Mutating a minibinder against an ImmA/IrrE family metallo-endopeptidase

Our target was an ImmA/IrrE family metallo-endopeptidase from Eubacteriales.

Target sequence: MRIPEKVKVLYKEYRISEQVNLHDEKGELFGQIHYLPQEIVLNADAAEEQKKATLVHEIVHALDEMYNIGLKEKQVEKLGTALYMLQKDNPGLFSE

Starting minibinder: SKKRLTKAELAQIFEDALEEGKTPNEAADVVEAAAEEDEEEEEEEEESILSQANRLFRALVRAVGDLNLKQLPKLYAVLLEIFFGRNSS

Structure prediction before any mutation:
């Protein structure tokens, strides 16, 4: 999987960007999702495979927001990890 | 001529099965059986879109381990939208 410039999550399109030294008041972040402007920001300082895993994680957040699933952060992490490993082991699974 | 079940109908069947007390895996089985019943029989050399969605759903349910009865139908609907939406027109 390559990190695209944008991803379509159902009917919404999220722009993907990278930013050095990505952080908030709690410290360094691997990524962020901004629902209203429809942006996903990845930490440019992270390893490439970590950025890909983070992208999947933020996509799960987007799905959760759109369907109001009510996922806890720990559930998002488990879902994201499972989806990332599945796409890595089965490259054709998410070639949309 | 034959009418295929829509994403909304499949999602409703799943939700109804959960309300009856079926496990998530059993609910997915009910949906798959309903889709097969709607078709006579057919020629399939490849796994159906629904079967692919159900396989992913079961894997995700197992991986997370603690999805509740409010979260499960919504996740199932997301997967239906992803798999069937790939052919959206």
């Amino acid at each position: 999987m390559r990190i695209p410039e944008k991803v379509k999550v159902l009917y919404k399109e999220y722009r993907i960007s990278e930013q050095v030294n990505l952080h908030d008041e709690k410290g360094e972040l691997f990524g962020q999702i901004h629902y209203l402007p429809q942006e996903i920001v990845l930490n440019a300082d992270a390893a490439e495979e970590q950025k890909k895993a983070t992208l999947v994680h933020e996509i799960v957040h987007a799905l959760d927001e759109m369907y109001n699933i009510g996922l806890k952060e720990k559930q998002v992490e488990k879902l994201g990890t499972a989806l990332y490993m599945l796409q890595k082991d089965n490259p054709g699974l998410f070639s949309e | 001529s034959k009418k295929r079940l829509t994403k909304a109908e499949l999602a409703q069947i799943f939700e109804d099965a959960l309300e009856e007390g079926k496990t998530p895996n059993e609910a997915a089985d009910v949906v798959e059986a309903a889709a097969e019943e709607d078709e006579e029989e057919e020629e399939e050399e490849e796994e159906s879109i629904l079967s692919q969605a159900n396989r992913l759903f079961r894997a995700l349910v197992r991986a997370v381990g603690d999805l509740n009865l409010k979260q499960l139908p919504k996740l199932y609907a997301v997967l239906l939208e992803i798999f069937f939406g790939r052919n959206s027109s």

Nothing was measured in a lab: every structure was predicted, and every outcome was a computed judgment of the interface.

The first candidate, Q52K+N87H, was predicted to bind about as well as the starting design. Neither binder position had a lasting contact beforehand. The new lysine, on helix 3, only grazed the target's G92, L93 and S95, and the histidine, on helix 4, found no partner. Binder L60 picked up target A82, to no evident benefit. The starting design remained the parent, the running best on which we built.

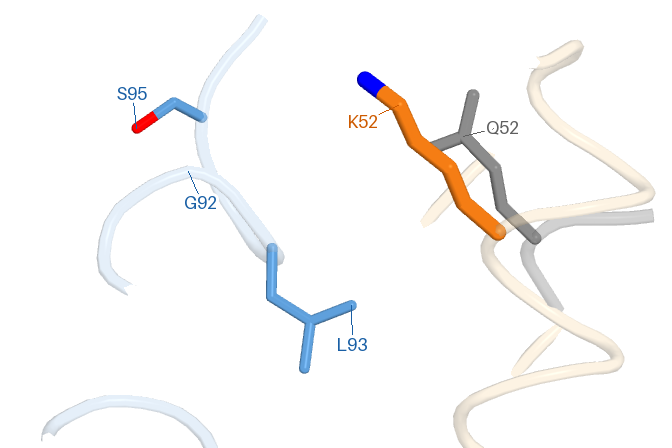
Q52K near target G92, L93 and S95, with the old side chain in gray, the new one in orange and target residues in blue. Only one of the repeated predictions is pictured each time, with dashes for its possible hydrogen bonds; only those that persist from model to model count as bonds in the text.

Next came Q52K+L56V+A77L+S89Q, which was computed to be favorable and became the parent. On helix 3, binder L56 had rested against target L83 and F94; the smaller valine lay against L93 and F94, and binder K52 also settled on that L93. On helix 4, L77 kept the alanine's contact with target Y67, while the terminal Q89 stayed free. Binder A59, L60 and F83 gained target L86, A82 and F94, respectively, although binder E81 lost target L10. Perhaps the helices fitted this hydrophobic surface more closely, but we cannot credit any one mutation.

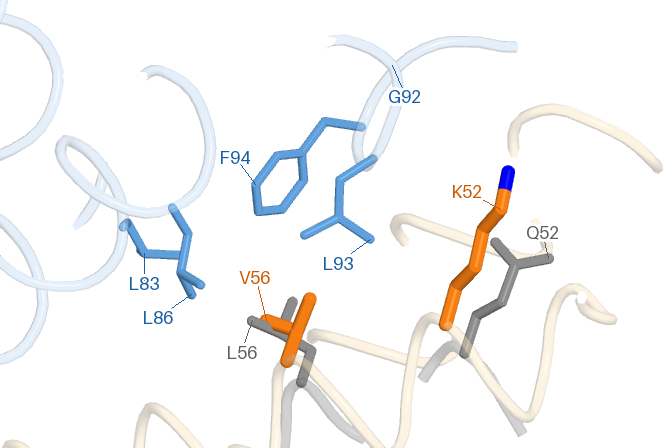
L56V and Q52K with target L83, L86, G92, L93 and F94.

D66T+Q71R+L75I+E81M was predicted to bind far worse and was dropped. The binder could no longer be placed reliably, so we have only the old contacts to go on. In the parent, loop residue D66 and helix 4 residue Q71 both hydrogen-bonded to target Q75, and Q71 also bonded to the backbone of target G70 and leaned on I69. Binder L75 brushed target L79, and binder E81 lay against target Y67. Disrupting those hydrogen bonds is a plausible cause, since such bonds depend on reach and direction.

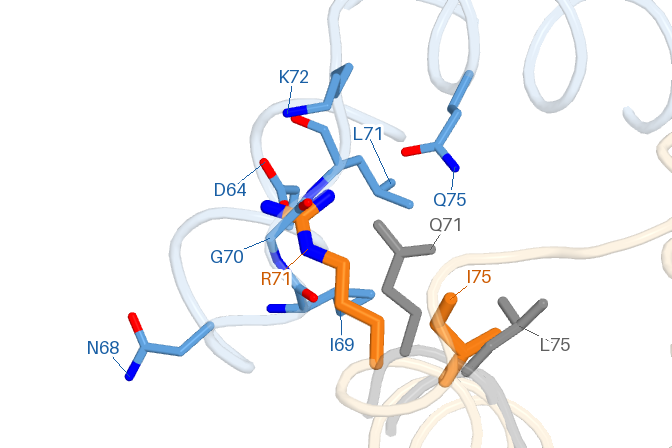
Q71R and L75I, laid onto the parent's pose, with target residues including I69, G70 and Q75.

With S48R+N87H, the design was predicted to bind better, and both mutations were carried forward. The contacts say little about why. Binder position 48, on helix 3, had no stable partner before or after, and H87 merely skimmed target E96. Remember, too, that N87H had already appeared in a neutral candidate.

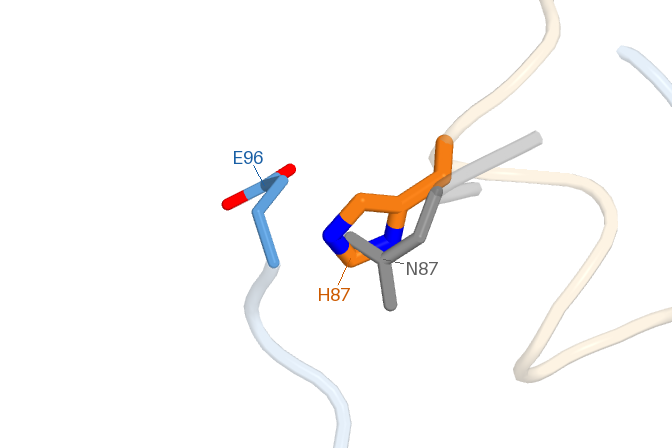
N87H beside target E96.

R55Y+L60F+K74N+F83Y was computed to be unfavorable, so the parent stayed. On helix 3, Y55 pressed on target L93, which the arginine had only brushed, and F60 added target L86 to the leucine's L79, A82 and L83. On helix 4, N74 kept the lysine's hydrogen bond to the backbone of target N68 and added one to that of Y67. Binder Y83 shifted from target F94 to L93, bonding to its backbone, and binder L75 gained target I69. These contacts don't explain the loss, but they do show that touching more of a target need not improve the prediction.

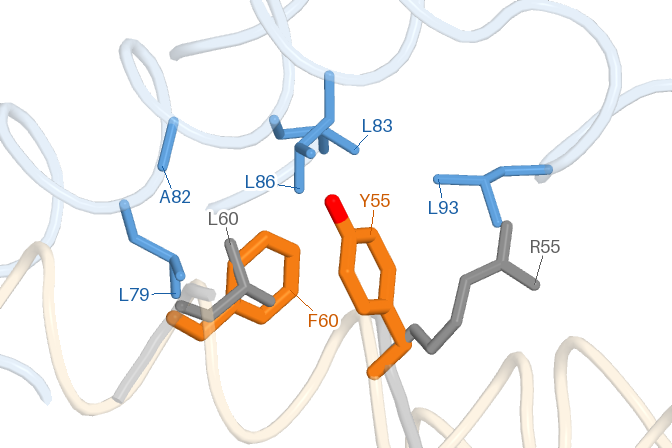
L60F and R55Y with target L79, A82, L83, L86 and L93.

The pair E43G+E81D was computed to be favorable and gave us a new parent. Binder E81, on helix 4, had been lying against target L10 and Y67. Aspartate, with the same charge on a shorter arm, gave up L10 but stayed against Y67 and formed a hydrogen bond with it. A carboxylate is a natural partner for a tyrosine hydroxyl, so that bond is a reasonable explanation. Still, E43G came with it, and although that helix 3 position made no regular contact, it may have contributed.

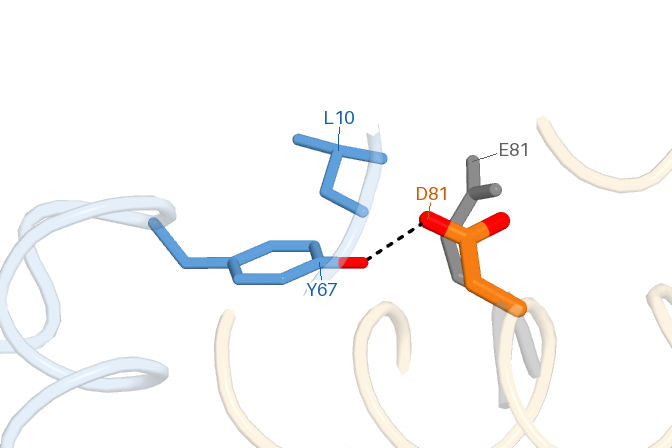
E81D with target L10 and Y67.

For Q71F+V78F+D81L+R86M, all on helix 4, the computed effect was strongly unfavorable, and we kept none of it. No trustworthy complex emerged. Phenylalanine and leucine could not supply the side-chain hydrogen bonds of binder Q71 and D81, and methionine removed the positive charge beside target E96. Binder V78 had nestled against target L63 and Y67, where a ring may have been too bulky. Any of these could have mattered.

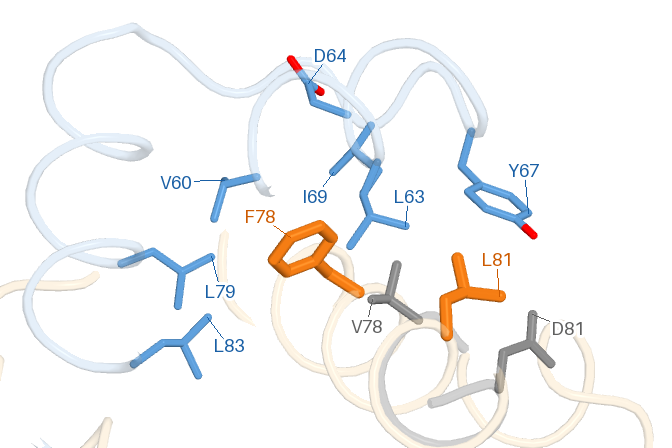
V78F and D81L with target residues including L63, Y67 and I69.

The candidate L67Y+Q71M+K74V+L77M was predicted to bind much worse and was discarded, its position on the target uncertain. In the parent, loop residue L67 had lightly touched target L71 and Q75, and binder L77 had sat on target Y67. Binder Q71 and K74 had hydrogen-bonded to the target's backbone at G70 and N68. Exposed loop backbone needs polar partners, so replacing those two with hydrophobic side chains probably hurt.

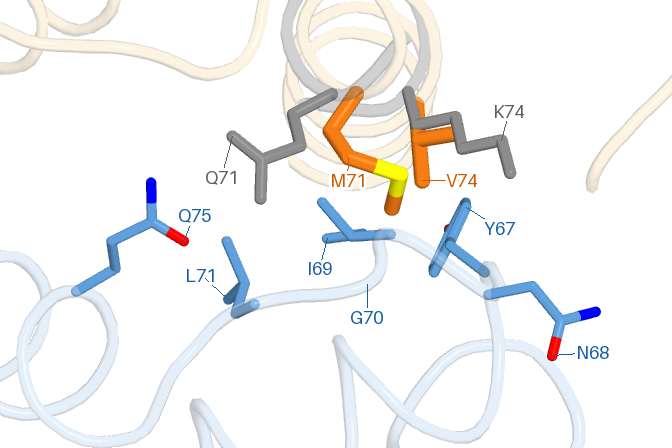
Q71M and K74V, laid onto the parent's pose, with target Y67 through L71 and Q75.

Then came A63W+V64Y+L67N+L75M, computed to be highly unfavorable and set aside. On the parent's helix 3, V64 had fitted against target Q75, K78 and L79, while A63 just reached target K78 and A82. Binder L67 and L75 had made only glancing contacts. Large aromatics in place of two small neighbors may have held the helix away from the target, though there was no dependable arrangement in which to check that.

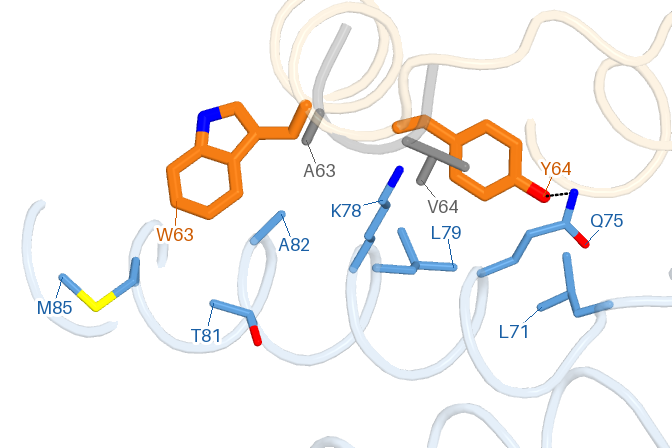
A63W and V64Y with target residues including Q75, K78, L79 and A82.

L60Y+Q71W was predicted to bind far worse than the parent, which we retained. Here too the binding mode was unresolved. Binder L60 had occupied a nonpolar patch of target L79, A82 and L83, with little to offer a tyrosine hydroxyl. Tryptophan, meanwhile, was unlikely to reproduce the glutamine's bonds to target G70 and Q75. Both sites changed at once, so we cannot divide the blame.

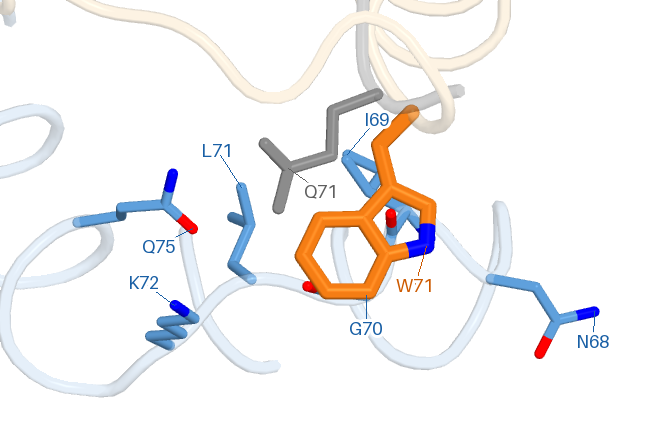
Q71W, laid onto the parent's pose, with target N68 through K72 and Q75.

D81F+R86N was computed to be unfavorable and went no further. The phenylalanine still lay against target Y67, but the aspartate's hydrogen bond was gone, and binder L77 lost its hold on that tyrosine. Farther along helix 4, the short, neutral asparagine failed to keep the arginine's contact with target E96. This suggests that polar and charged partners were useful here.

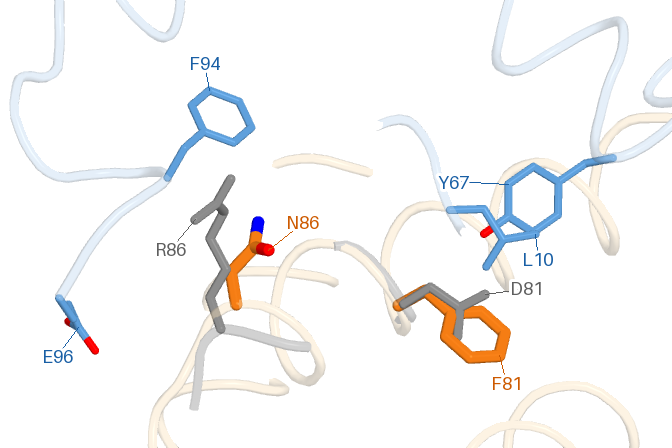
D81F and R86N with target L10, Y67, F94 and E96.

With L60M+A63T+D66Q+L67I, the design was predicted to bind much worse, leaving the parent in place. Binder M60 kept target L79 and L83 but lost A82, against which binder T63 now rested. In the loop, Q66 preserved the backbone hydrogen bond to target Q75 but lost the one from the aspartate side chain, and I67 grazed Q75 without reaching target L71. The missing bond may have mattered, although these modest shifts hardly account for so large a drop.

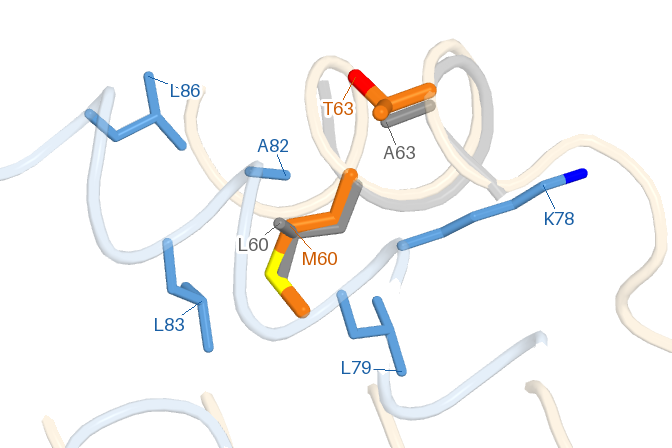
L60M and A63T with target K78, L79, A82, L83 and L86.

The combination V56M+R86Y was predicted to bind worse and was not kept. Methionine held the valine's contacts with target L93 and F94 and extended to L86, but binder K52 lost target L93 and binder L60 lost target A82. The tyrosine did not engage target E96 as the arginine had. Losing that pairing of opposite charges would fit the other replacements of R86, though the longer side chain at 56 could also have been responsible.

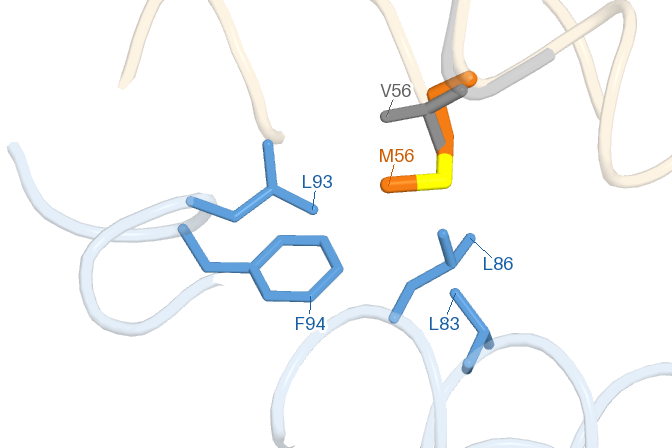
V56M with target L83, L86, L93 and F94.

E32Q+E40G+R55L+S88N was computed to be favorable, and it became the parent. These binder positions lay on helix 2, a loop, helix 3 and helix 4, respectively, and none had a persistent contact in either the previous parent or the candidate. Binder K52 and L60 even let go of target L93 and A82, just as in the preceding, unfavorable candidate. The contacts leave this gain unexplained; an indirect effect on the binder's shape or charge is only a possibility.

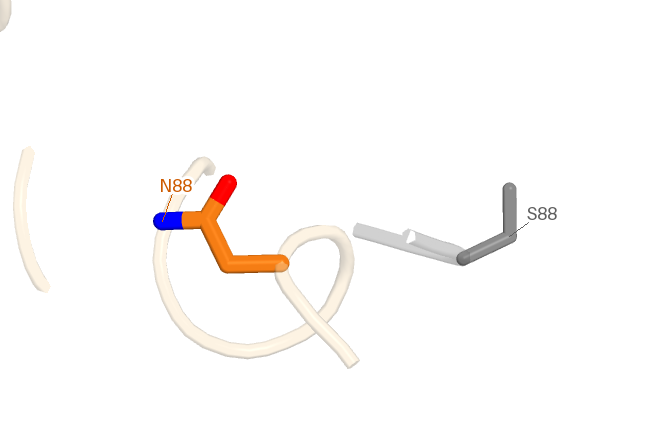
S88N, with the old binder laid onto the new pose and no target residue close enough to draw.

For V64G+Q71E+K74M+F83I, the computed effect was severely unfavorable, and the parent stood. The prediction gave no credible placement. Glycine removed the side chain that had met target Q75, K78 and L79, and isoleucine replaced a ring that had lain against target L93 and F94. Glutamate has nearly the shape of glutamine, but when charged its side chain cannot donate a hydrogen bond. Together with the loss of the lysine, that may have undone the grip on the target's N68 to G70 loop.

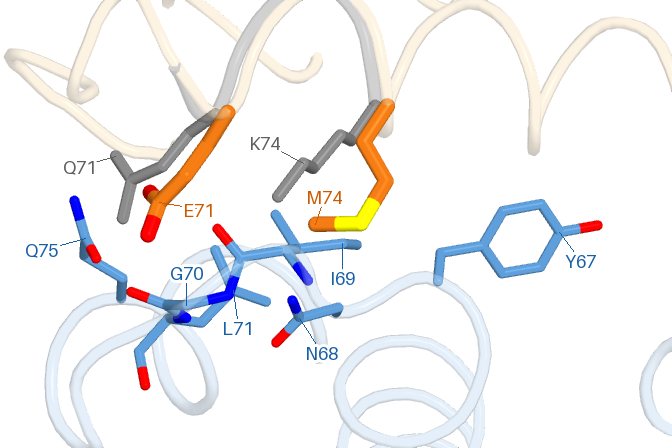
Q71E and K74M, laid onto the parent's pose, with target Y67 through L71 and Q75.

K2P+I49L was computed to be essentially neutral and was not adopted. Neither binder position, one in the opening loop and one on helix 3, engaged the target before or after. Binder K52 regained target L93, which made no apparent difference.

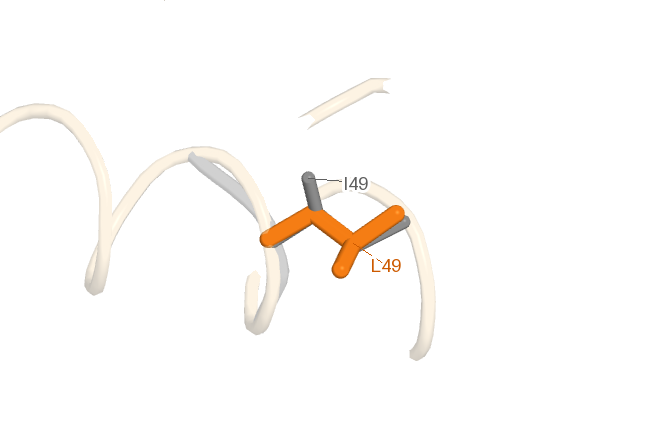
I49L, with no target residue near enough to draw.

So the best design overall was the parent that emerged from E32Q+E40G+R55L+S88N. It also carried Q52K+L56V+A77L+S89Q, S48R+N87H and E43G+E81D. It was predicted to bind far better than the starting design, with a confidently modelled interface.

Final minibinder: SKKRLTKAELAQIFEDALEEGKTPNEAADVVQAAAEEDEGEEGEEEERILSKANLVFRALVRAVGDLNLKQLPKLYLVLLDIFFGRHNQ

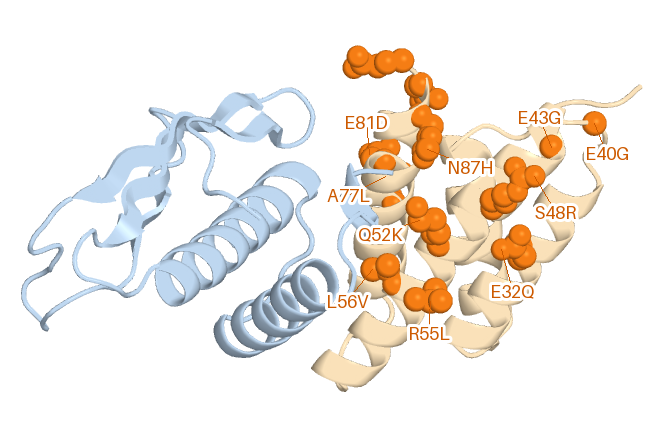
The whole final complex, with the target in pale blue, the binder in pale orange and side chains that differ from the start as orange spheres.

What, then, did this target want? The predictions favored modestly sized aliphatic side chains along binder helix 3: V56 against target L93 and F94, L60 against target L79 and L83, and V64 against target Q75, K78 and L79. Helix 4 completed the hydrophobic face, with L77 and V78 on target Y67, V78 also on target L63, and the aromatic F83 on target L93 and F94.

Around that face, they favored specific polar partners. Binder D66 and Q71 hydrogen-bonded to target Q75, while binder Q71 and K74 held the target's backbone at G70 and N68. A short acid at binder position 81 bonded to target Y67. Binder R86 finished against target F94, S95 and E96, with a hydrogen bond to the backbone of E96.

The predictions argued against trading those polar residues for hydrophobic ones, and against putting aromatics at binder positions 60, 63, 64 or 78. Every candidate that replaced binder Q71 was predicted to bind far worse, and every one that replaced L60, V64, D66, K74 or R86 also lost ground. Because mutations always came in groups, these are patterns, with no single residue's effect isolated. What the predictions favored was keeping those anchors, making conservative changes beside them, and leaving room for gains from positions away from the interface.